Interviewer: What is the target, and where does the binder sit?

Designer: It is a TfoX N-terminal domain-containing protein from the Parcubacteria group, possibly just one domain of it. A helical minibinder of 90 residues lies against its strands and neighbouring loops, a surface mixing aromatic and charged side chains. All structures and binding effects here are predictions, not experimental findings.

Interviewer: The target sequence is: MGVSRASFIKYLESKTAKWPRRHIRHLFGSAGFFYGPKLFAFVMEDSFGIKVPQANRRKLLKERGSLPAGRQVRQFFNAGRPFGRWLEVPLPKTNREAAALVPYFRSAYLLARRGAK

The starting binder, our first parent sequence, is: DEEIERIFSEADEEIDQEEYEQFLSDFKSAYDDLASRVRDEEGKERLKSLLRVKERIVRTGRFNLELAKEYFRKKFFLLYRYVDELEEAQ

The predicted pose of the binder on its target:
Amino acid sequence: MGVSRASFIKYLESKTAKWPRRHIRHLFGSAGFFYGPKLFAFVMEDSFGIKVPQANRRKLLKERGSLPAGRQVRQFFNAGRPFGRWLEVPLPKTNREAAALVPYFRSAYLLARRGAK
Amino acid sequence: DEEIERIFSEADEEIDQEEYEQFLSDFKSAYDDLASRVRDEEGKERLKSLLRVKERIVRTGRFNLELAKEYFRKKFFLLYRYVDELEEAQ
């Protein structure tokens, strides 16, 4: 029995509940995670997007970039250039994997907080 | 276009009215937020394209709700990300 999109969202909702100014918008049966107006993570069908500091980005790419093609962390490109700190990460398959992702959500939240006024 | 055409070619037999109303509310929420922030022609064109698909859904009433949700989840996320990059670039 694995982790579903809905259960992952509920888990993250619980784990981030006390973070100041964290706002969750439930859109199209999924969820976007905001610090004030700044989106820092968004859950999709089989993956989630997350904006993290470069060290976290490198770690995720290195550790999960060797997974099978449908399971790899992917970076985004704009006009042919790698851009930003956004990554597309496969949804966790187990509660242990979900728990391991919470520190990345914390880092993304703190990054969004630094960029917000 | 292939994603858009699937929304309409694989239309649901019946659509739960409450789920449809929630879908329209979600569209309005994301659209209004992004419309207040987008300043460039590319972003405005992306918003117009999304609105045209939503208007076709409303006009025809024959569509696949889950495929539409999947389409807009992806497109709105990509547009939020696009706006975030522009705001950082100053």

What does changing binder phenylalanine 23 to tryptophan do?

Designer: The variant scores level with the parent sequence. Either ring, projecting from helix 2, rests against target Phe28, and the larger one finds no new partner. Phe23 stays.

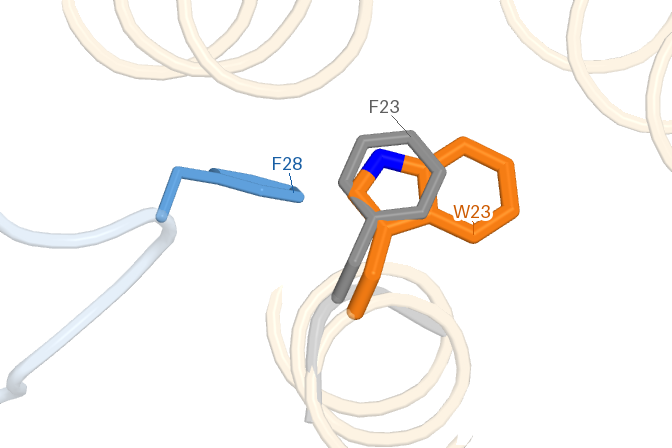
Phenylalanine 23 to tryptophan beside target Phe28, with the old side chain gray, the new one orange and target residues blue. Here and below, any dashes link polar atoms that lie close in one sampled model; the text goes by what most predictions agree on, which may be fewer bonds.

Interviewer: What about lysine 69 to arginine, phenylalanine 77 to methionine and arginine 81 to valine, all in helix 4?

Designer: Predicted affinity is about the same, so none is kept. Position 69 still touches target Phe28. Met77 holds target Phe42 but loses Leu39, while Val81 trades target Phe76 for Phe42 and Phe83, retaining Trp86. Gains and losses may cancel.

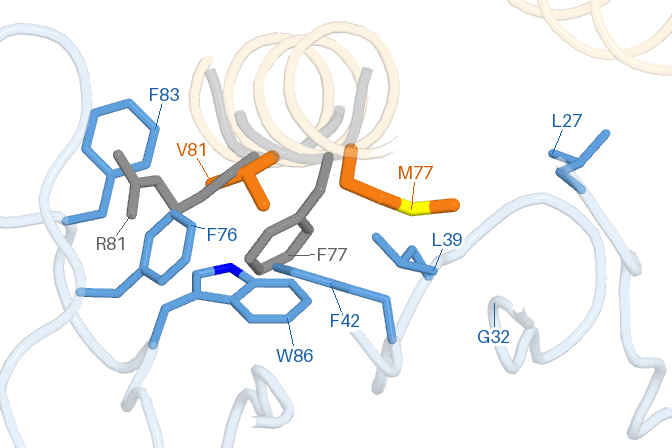
Phenylalanine 77 to methionine and arginine 81 to valine, with target Leu39, Phe42, Phe76, Phe83 and Trp86.

Interviewer: And arginine 73 to asparagine, in the same helix?

Designer: This is a better predicted binder and becomes the parent sequence. Arg73 forms a salt bridge with target Glu45 but sits near the target's positive Arg5. Asn73 gives up that bridge, stays against target Phe28 and hydrogen bonds to the Val43 backbone. Binder Glu70 now pairs with Arg5, so relieving charge repulsion plausibly helps.

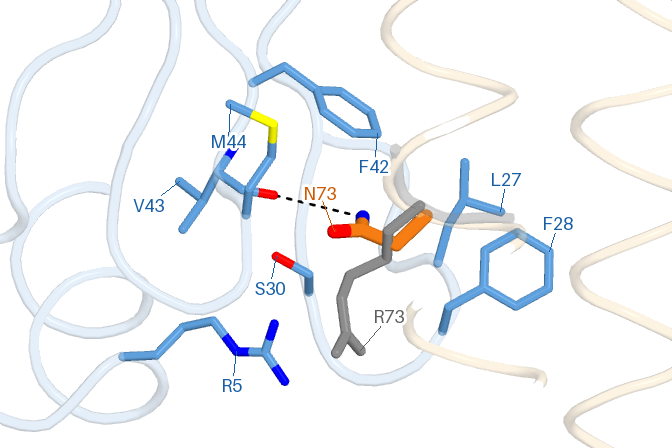
Arginine 73 to asparagine, with target Arg5, Phe28 and Val43.

Interviewer: How do phenylalanine 27 to leucine, arginine 81 to glutamate and aspartate 84 to leucine fare together?

Designer: They score far below the parent sequence and are dropped. Leu27 still meets target Phe28, and Glu81 gains a salt bridge to target Lys51. Leu84, however, exchanges bridges to target Lys38 and Lys51 and a hydrogen bond to Trp86 for nonpolar contacts. Binder Tyr80 also leaves target Phe34. Losing polar bonds at 84 may hurt, but no substitution is isolated.

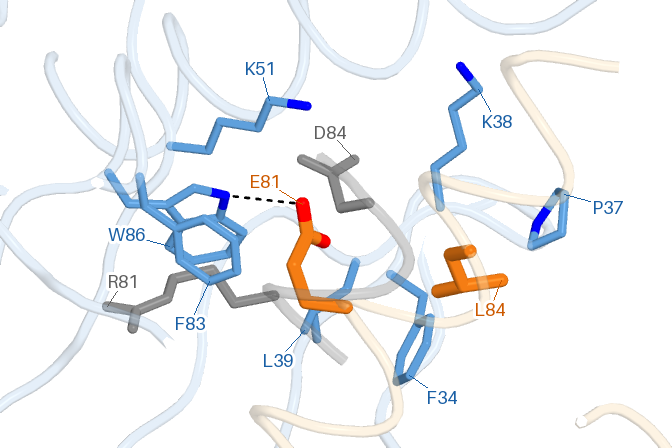
Arginine 81 to glutamate and aspartate 84 to leucine, with target Lys38, Leu39, Lys51 and Trp86.

Interviewer: Suppose we combine phenylalanine 23 to leucine, arginine 81 to glycine and aspartate 84 to glutamine?

Designer: Predicted affinity is higher, and all three carry forward. Leu23 maintains the contact with target Phe28. Gly81 abandons arginine's packing against target Phe76 and Trp86, only grazing Leu39 and Phe83. Gln84 loses the salt bridges but lies against target Lys38 and Leu39, hydrogen bonding to the latter's backbone. Elsewhere, binder Glu42 pairs with target Arg81, and binder Lys74 reaches target Met44. The credit belongs to the combination.

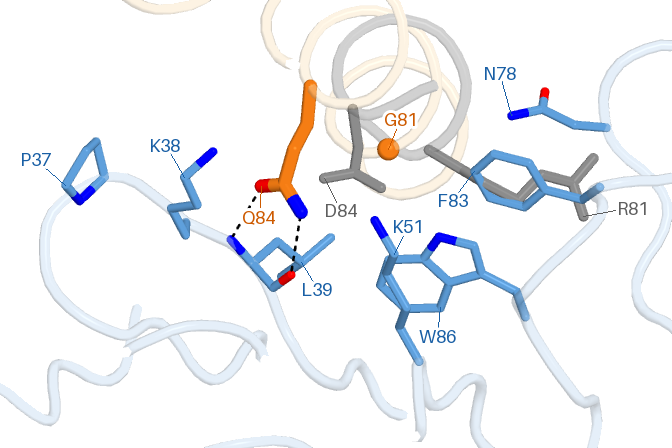
Aspartate 84 to glutamine and arginine 81 to glycine, with target Lys38, Leu39, Phe83 and Trp86.

Interviewer: Staying in helix 4, what of lysine 74 to arginine?

Designer: The score is essentially unchanged, and lysine remains. Both long, positive side chains lie against target Met44.

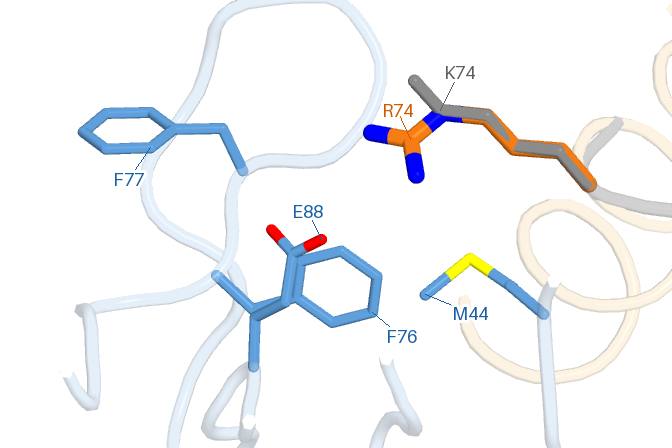
Lysine 74 to arginine beside target Met44.

Interviewer: And lysine 74 to serine?

Designer: It also ties with the parent sequence and is not adopted. The short serine scarcely reaches target Met44, which suggests that contact contributes little.

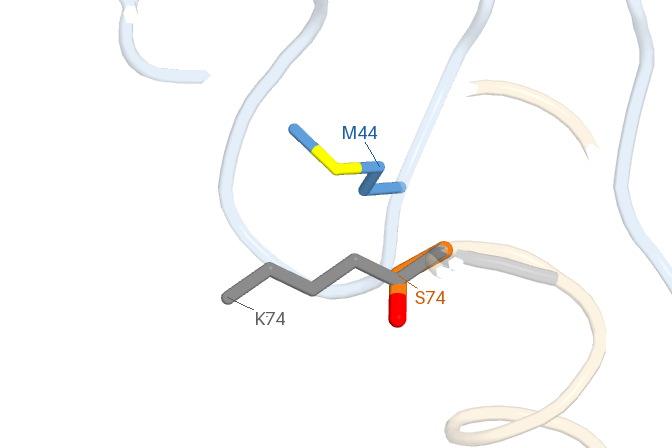
Lysine 74 to serine, with target Met44.

Interviewer: What happens with arginine 46 to leucine, leucine 78 to serine and glycine 81 to leucine?

Designer: The variant is a much poorer predicted binder and is discarded. In helix 3, position 46 loses its hydrogen bond to target Asn78. Binder Ser78 keeps a backbone bond to that asparagine but loses leucine's packing against it and target Phe76 and Phe83. Leu81 gains aromatic neighbours, evidently without rescuing the combination.

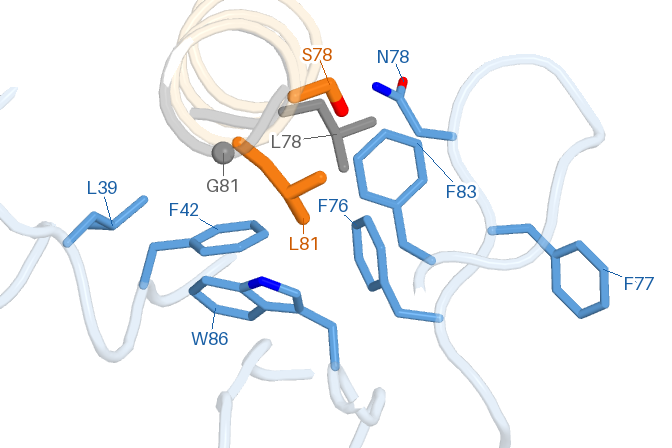
Leucine 78 to serine and glycine 81 to leucine, with target Phe76, Asn78, Phe83 and Trp86.

Interviewer: What does lysine 69 to arginine do alone?

Designer: Predicted affinity holds steady, so Lys69 stays. Either side chain can lay its carbon stretch against target Phe28. Binder Lys74 leaves target Met44 and binder Leu78 leaves target Phe83, without evident cost.

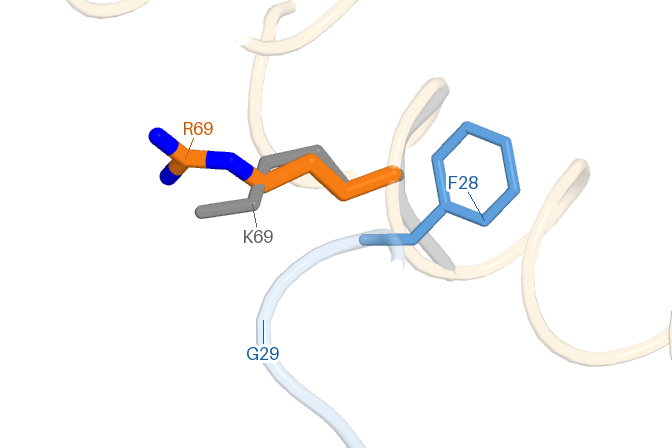
Lysine 69 to arginine near target Phe28 and Gly29.

Interviewer: And glycine 81 to methionine?

Designer: It scores on a par with the parent sequence, which keeps glycine. Methionine reaches target Phe42, Phe76, Phe83 and Trp86, but binder Glu42 and Arg46 lose their polar bonds, perhaps offsetting that packing. Since bulk here and loss of the Arg46 bond are tolerated, Ser78 becomes the likeliest, though unproven, cause of the earlier triple substitution's drop.

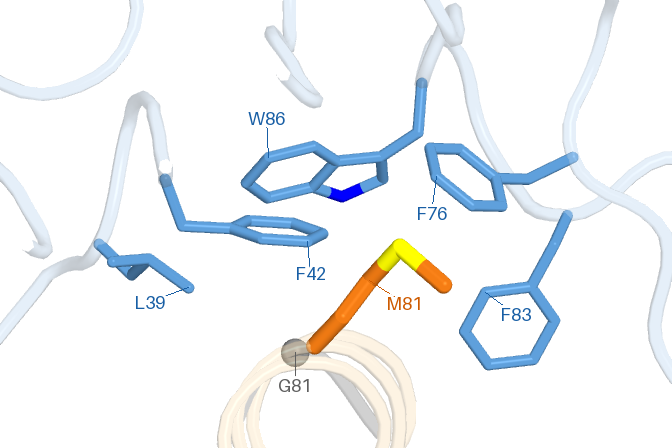
Glycine 81 to methionine among target Phe42, Phe76, Phe83 and Trp86.

Interviewer: How about glutamate 70 to aspartate, early in helix 4?

Designer: Predicted affinity is comparable, and Glu70 is retained. The shorter acid still pairs with target Arg5 and still sits near the like charge of target Glu45, so either length seems to serve.

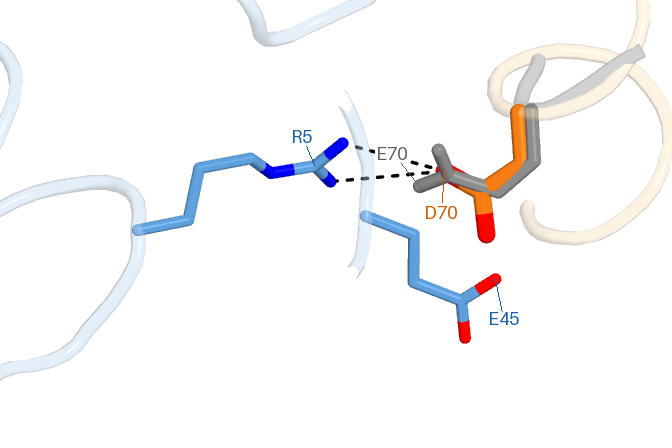
Glutamate 70 to aspartate, with target Arg5 and Glu45.

Interviewer: And nearby, phenylalanine 72 to aspartate?

Designer: That scores far below the parent sequence and is rejected. Asp72 still touches target Phe28, but a small charged group is a poor replacement for a ring against an aromatic surface. Binder Asp26 also loses its packing on target Leu27 and Phe28 and its hydrogen bond to the Phe28 backbone. Phe72 probably helps organize this whole patch.

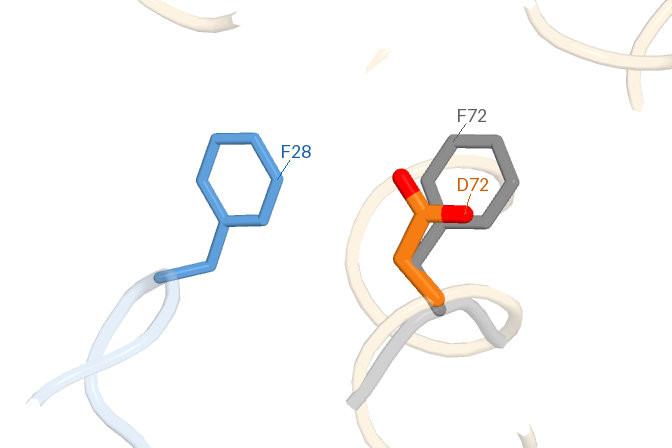
Phenylalanine 72 to aspartate beside target Phe28.

Interviewer: In helix 2, what follows from aspartate 33 to methionine?

Designer: The variant scores above the parent sequence and replaces it. Aspartate forms a salt bridge with target Arg25, whereas methionine packs along that side chain. Binder Ser29 and Tyr80 lose their hydrogen bonds to Arg25, but Tyr80 gains target Leu39 and the Pro37 backbone, and binder Ala30 meets target Phe28. The new packing may outweigh polar bonds that must compete with water.

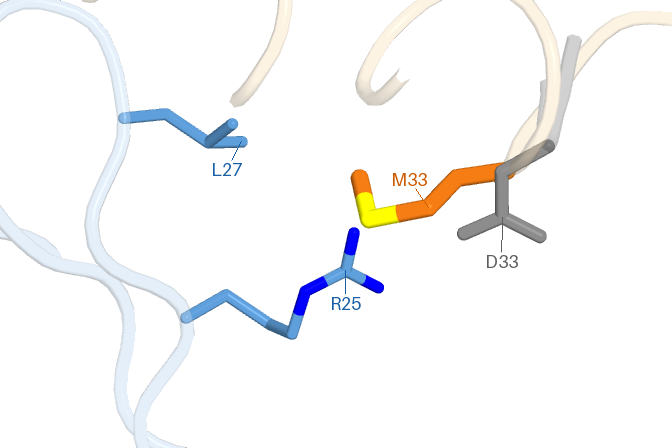
Aspartate 33 to methionine, with target Arg25 and Leu27.

Interviewer: What about glutamine 84 to arginine?

Designer: Predicted affinity is much lower, so Gln84 stays. Arginine makes no lasting target contact, forfeiting the packing against Lys38 and Leu39 and the backbone hydrogen bond. The target's positive Lys38 and Lys51 may repel it. Binder Leu78 also loses its backbone bond to target Asn78.

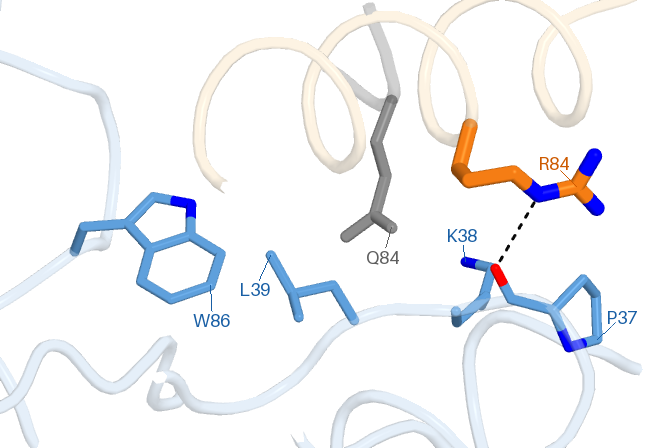
Glutamine 84 to arginine near target Lys38 and Leu39.

Interviewer: And asparagine 73 to methionine?

Designer: It is an equally good predicted binder, and Asn73 is left in place. Methionine gives up the bond to the target Val43 backbone while touching Phe28, Ser30 and Met44. Two different neutral residues doing similarly supports the idea that removing arginine's charge is what helps here.

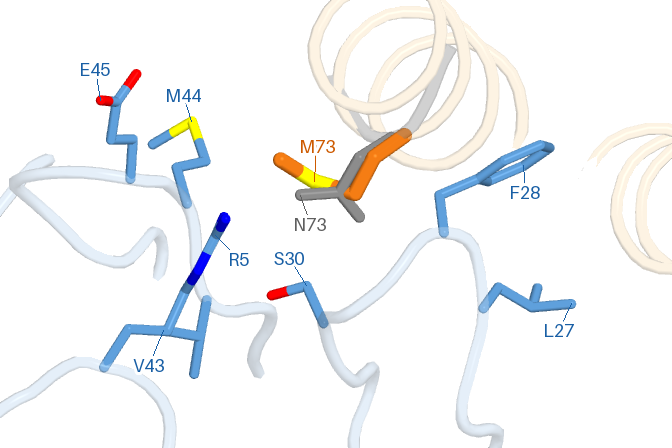
Asparagine 73 to methionine, with target Phe28, Ser30, Val43 and Met44.

Interviewer: Does tyrosine 82 to phenylalanine matter?

Designer: The score hardly moves, and tyrosine stays. Both rings merely brush target Asn78 and Phe83, with phenylalanine also skimming target Arg81, so the hydroxyl seems dispensable.

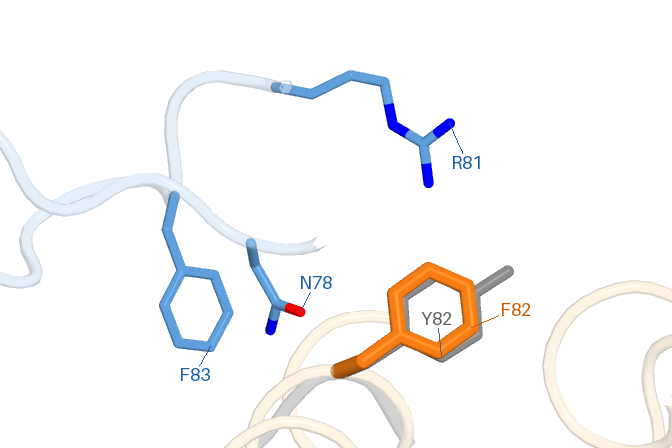
Tyrosine 82 to phenylalanine near target Asn78, Arg81 and Phe83.

Interviewer: Further along helix 4, what of glutamate 85 to proline?

Designer: This is a far poorer predicted binder and is set aside. Glutamate pairs with target Lys51, leans on Phe83 and hydrogen bonds to Trp86; proline only grazes Lys51. Binder Glu88 loses its own bridge to that lysine too. Proline lacks a backbone amide hydrogen, so it may also distort the helix.

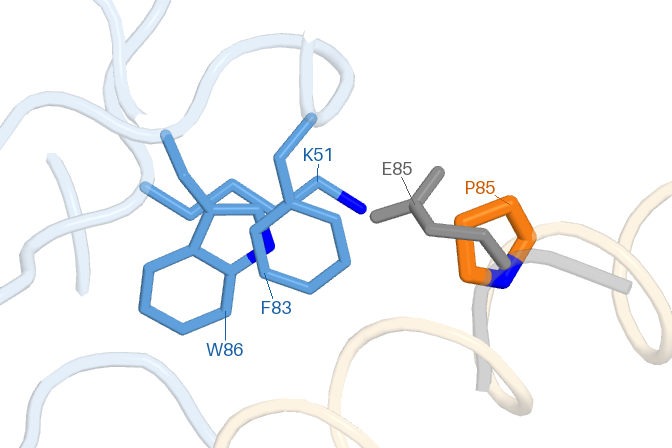
Glutamate 85 to proline, with target Lys51, Phe83 and Trp86.

Interviewer: And glutamate 88 to glycine?

Designer: Predicted affinity is much the same, and the substitution is not kept. Salt bridges to target Lys38 and Lys51 vanish with nothing replacing them. So near the binder's end, they may be too mobile to contribute much.

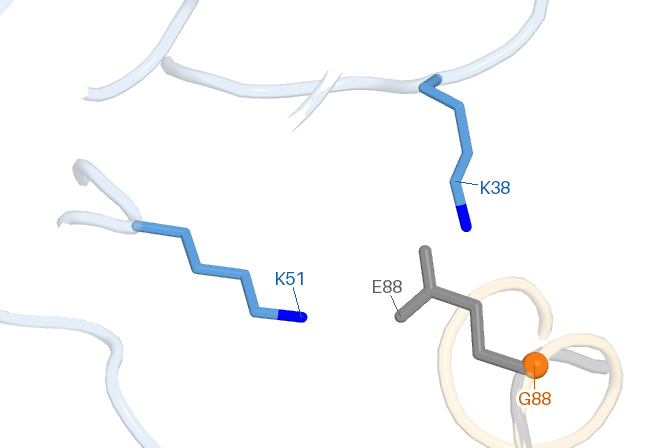
Glutamate 88 to glycine, with target Lys38 and Lys51.

Interviewer: What does leucine 23 to tyrosine do?

Designer: It scores below the parent sequence, so leucine remains. Tyrosine still meets target Phe28, but binder Asp26 loses its Leu27 contact and its bond to the Phe28 backbone, while binder Ala30 shifts from Phe28 to Leu27. That rearrangement may be the cost. Bulk alone is a doubtful explanation, since tryptophan matches phenylalanine in the starting binder.

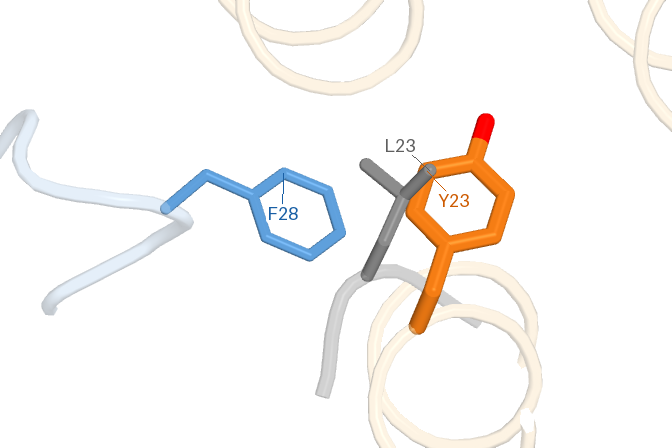
Leucine 23 to tyrosine beside target Phe28.

Interviewer: Which design is best overall?

Designer: The one combining phenylalanine 23 to leucine, aspartate 33 to methionine, arginine 73 to asparagine, arginine 81 to glycine and aspartate 84 to glutamine. It scores far above the start, with a confidently predicted interface.

Its sequence is: DEEIERIFSEADEEIDQEEYEQLLSDFKSAYDMLASRVRDEEGKERLKSLLRVKERIVRTGRFNLELAKEYFNKKFFLLYGYVQELEEAQ

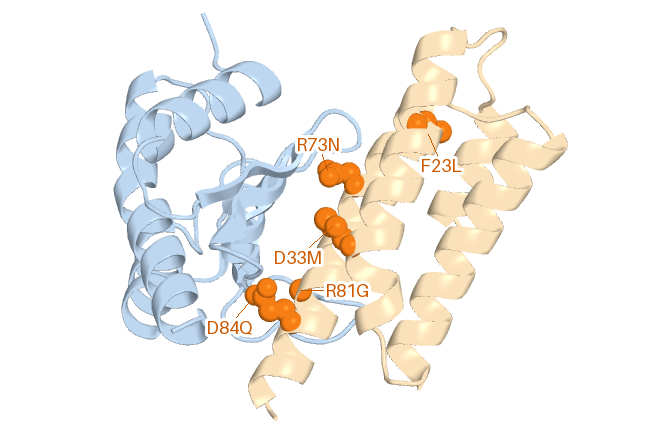
The final complex, with the target pale blue, the binder pale orange and side chains differing from the start as orange spheres.

Interviewer: So what does this target want from a binder?

Designer: The predictions favor enclosing target Phe28 with nonpolar side chains, including binder Leu23, Phe72 and Phe76, while Asp26 bonds to its backbone. Binder Phe77, Leu78 and Tyr80 cover a second hydrophobic patch spanning target Phe34, Leu39, Phe42, Phe76 and Phe83.

Around these patches, they favor methionine at binder position 33 against target Arg25, a neutral residue at 73 and an acid at 70 facing target Arg5. Glutamine at 84 suits the target's Leu39 backbone, and glutamate at 85 suits its Lys51 and Trp86. Binder positions 69, 74, 81, 82 and 88 tolerate some change.

They disfavor arginine at 73 or 84, aspartate at 72, proline at 85, tyrosine at 23 and, less certainly, a small polar residue at 78.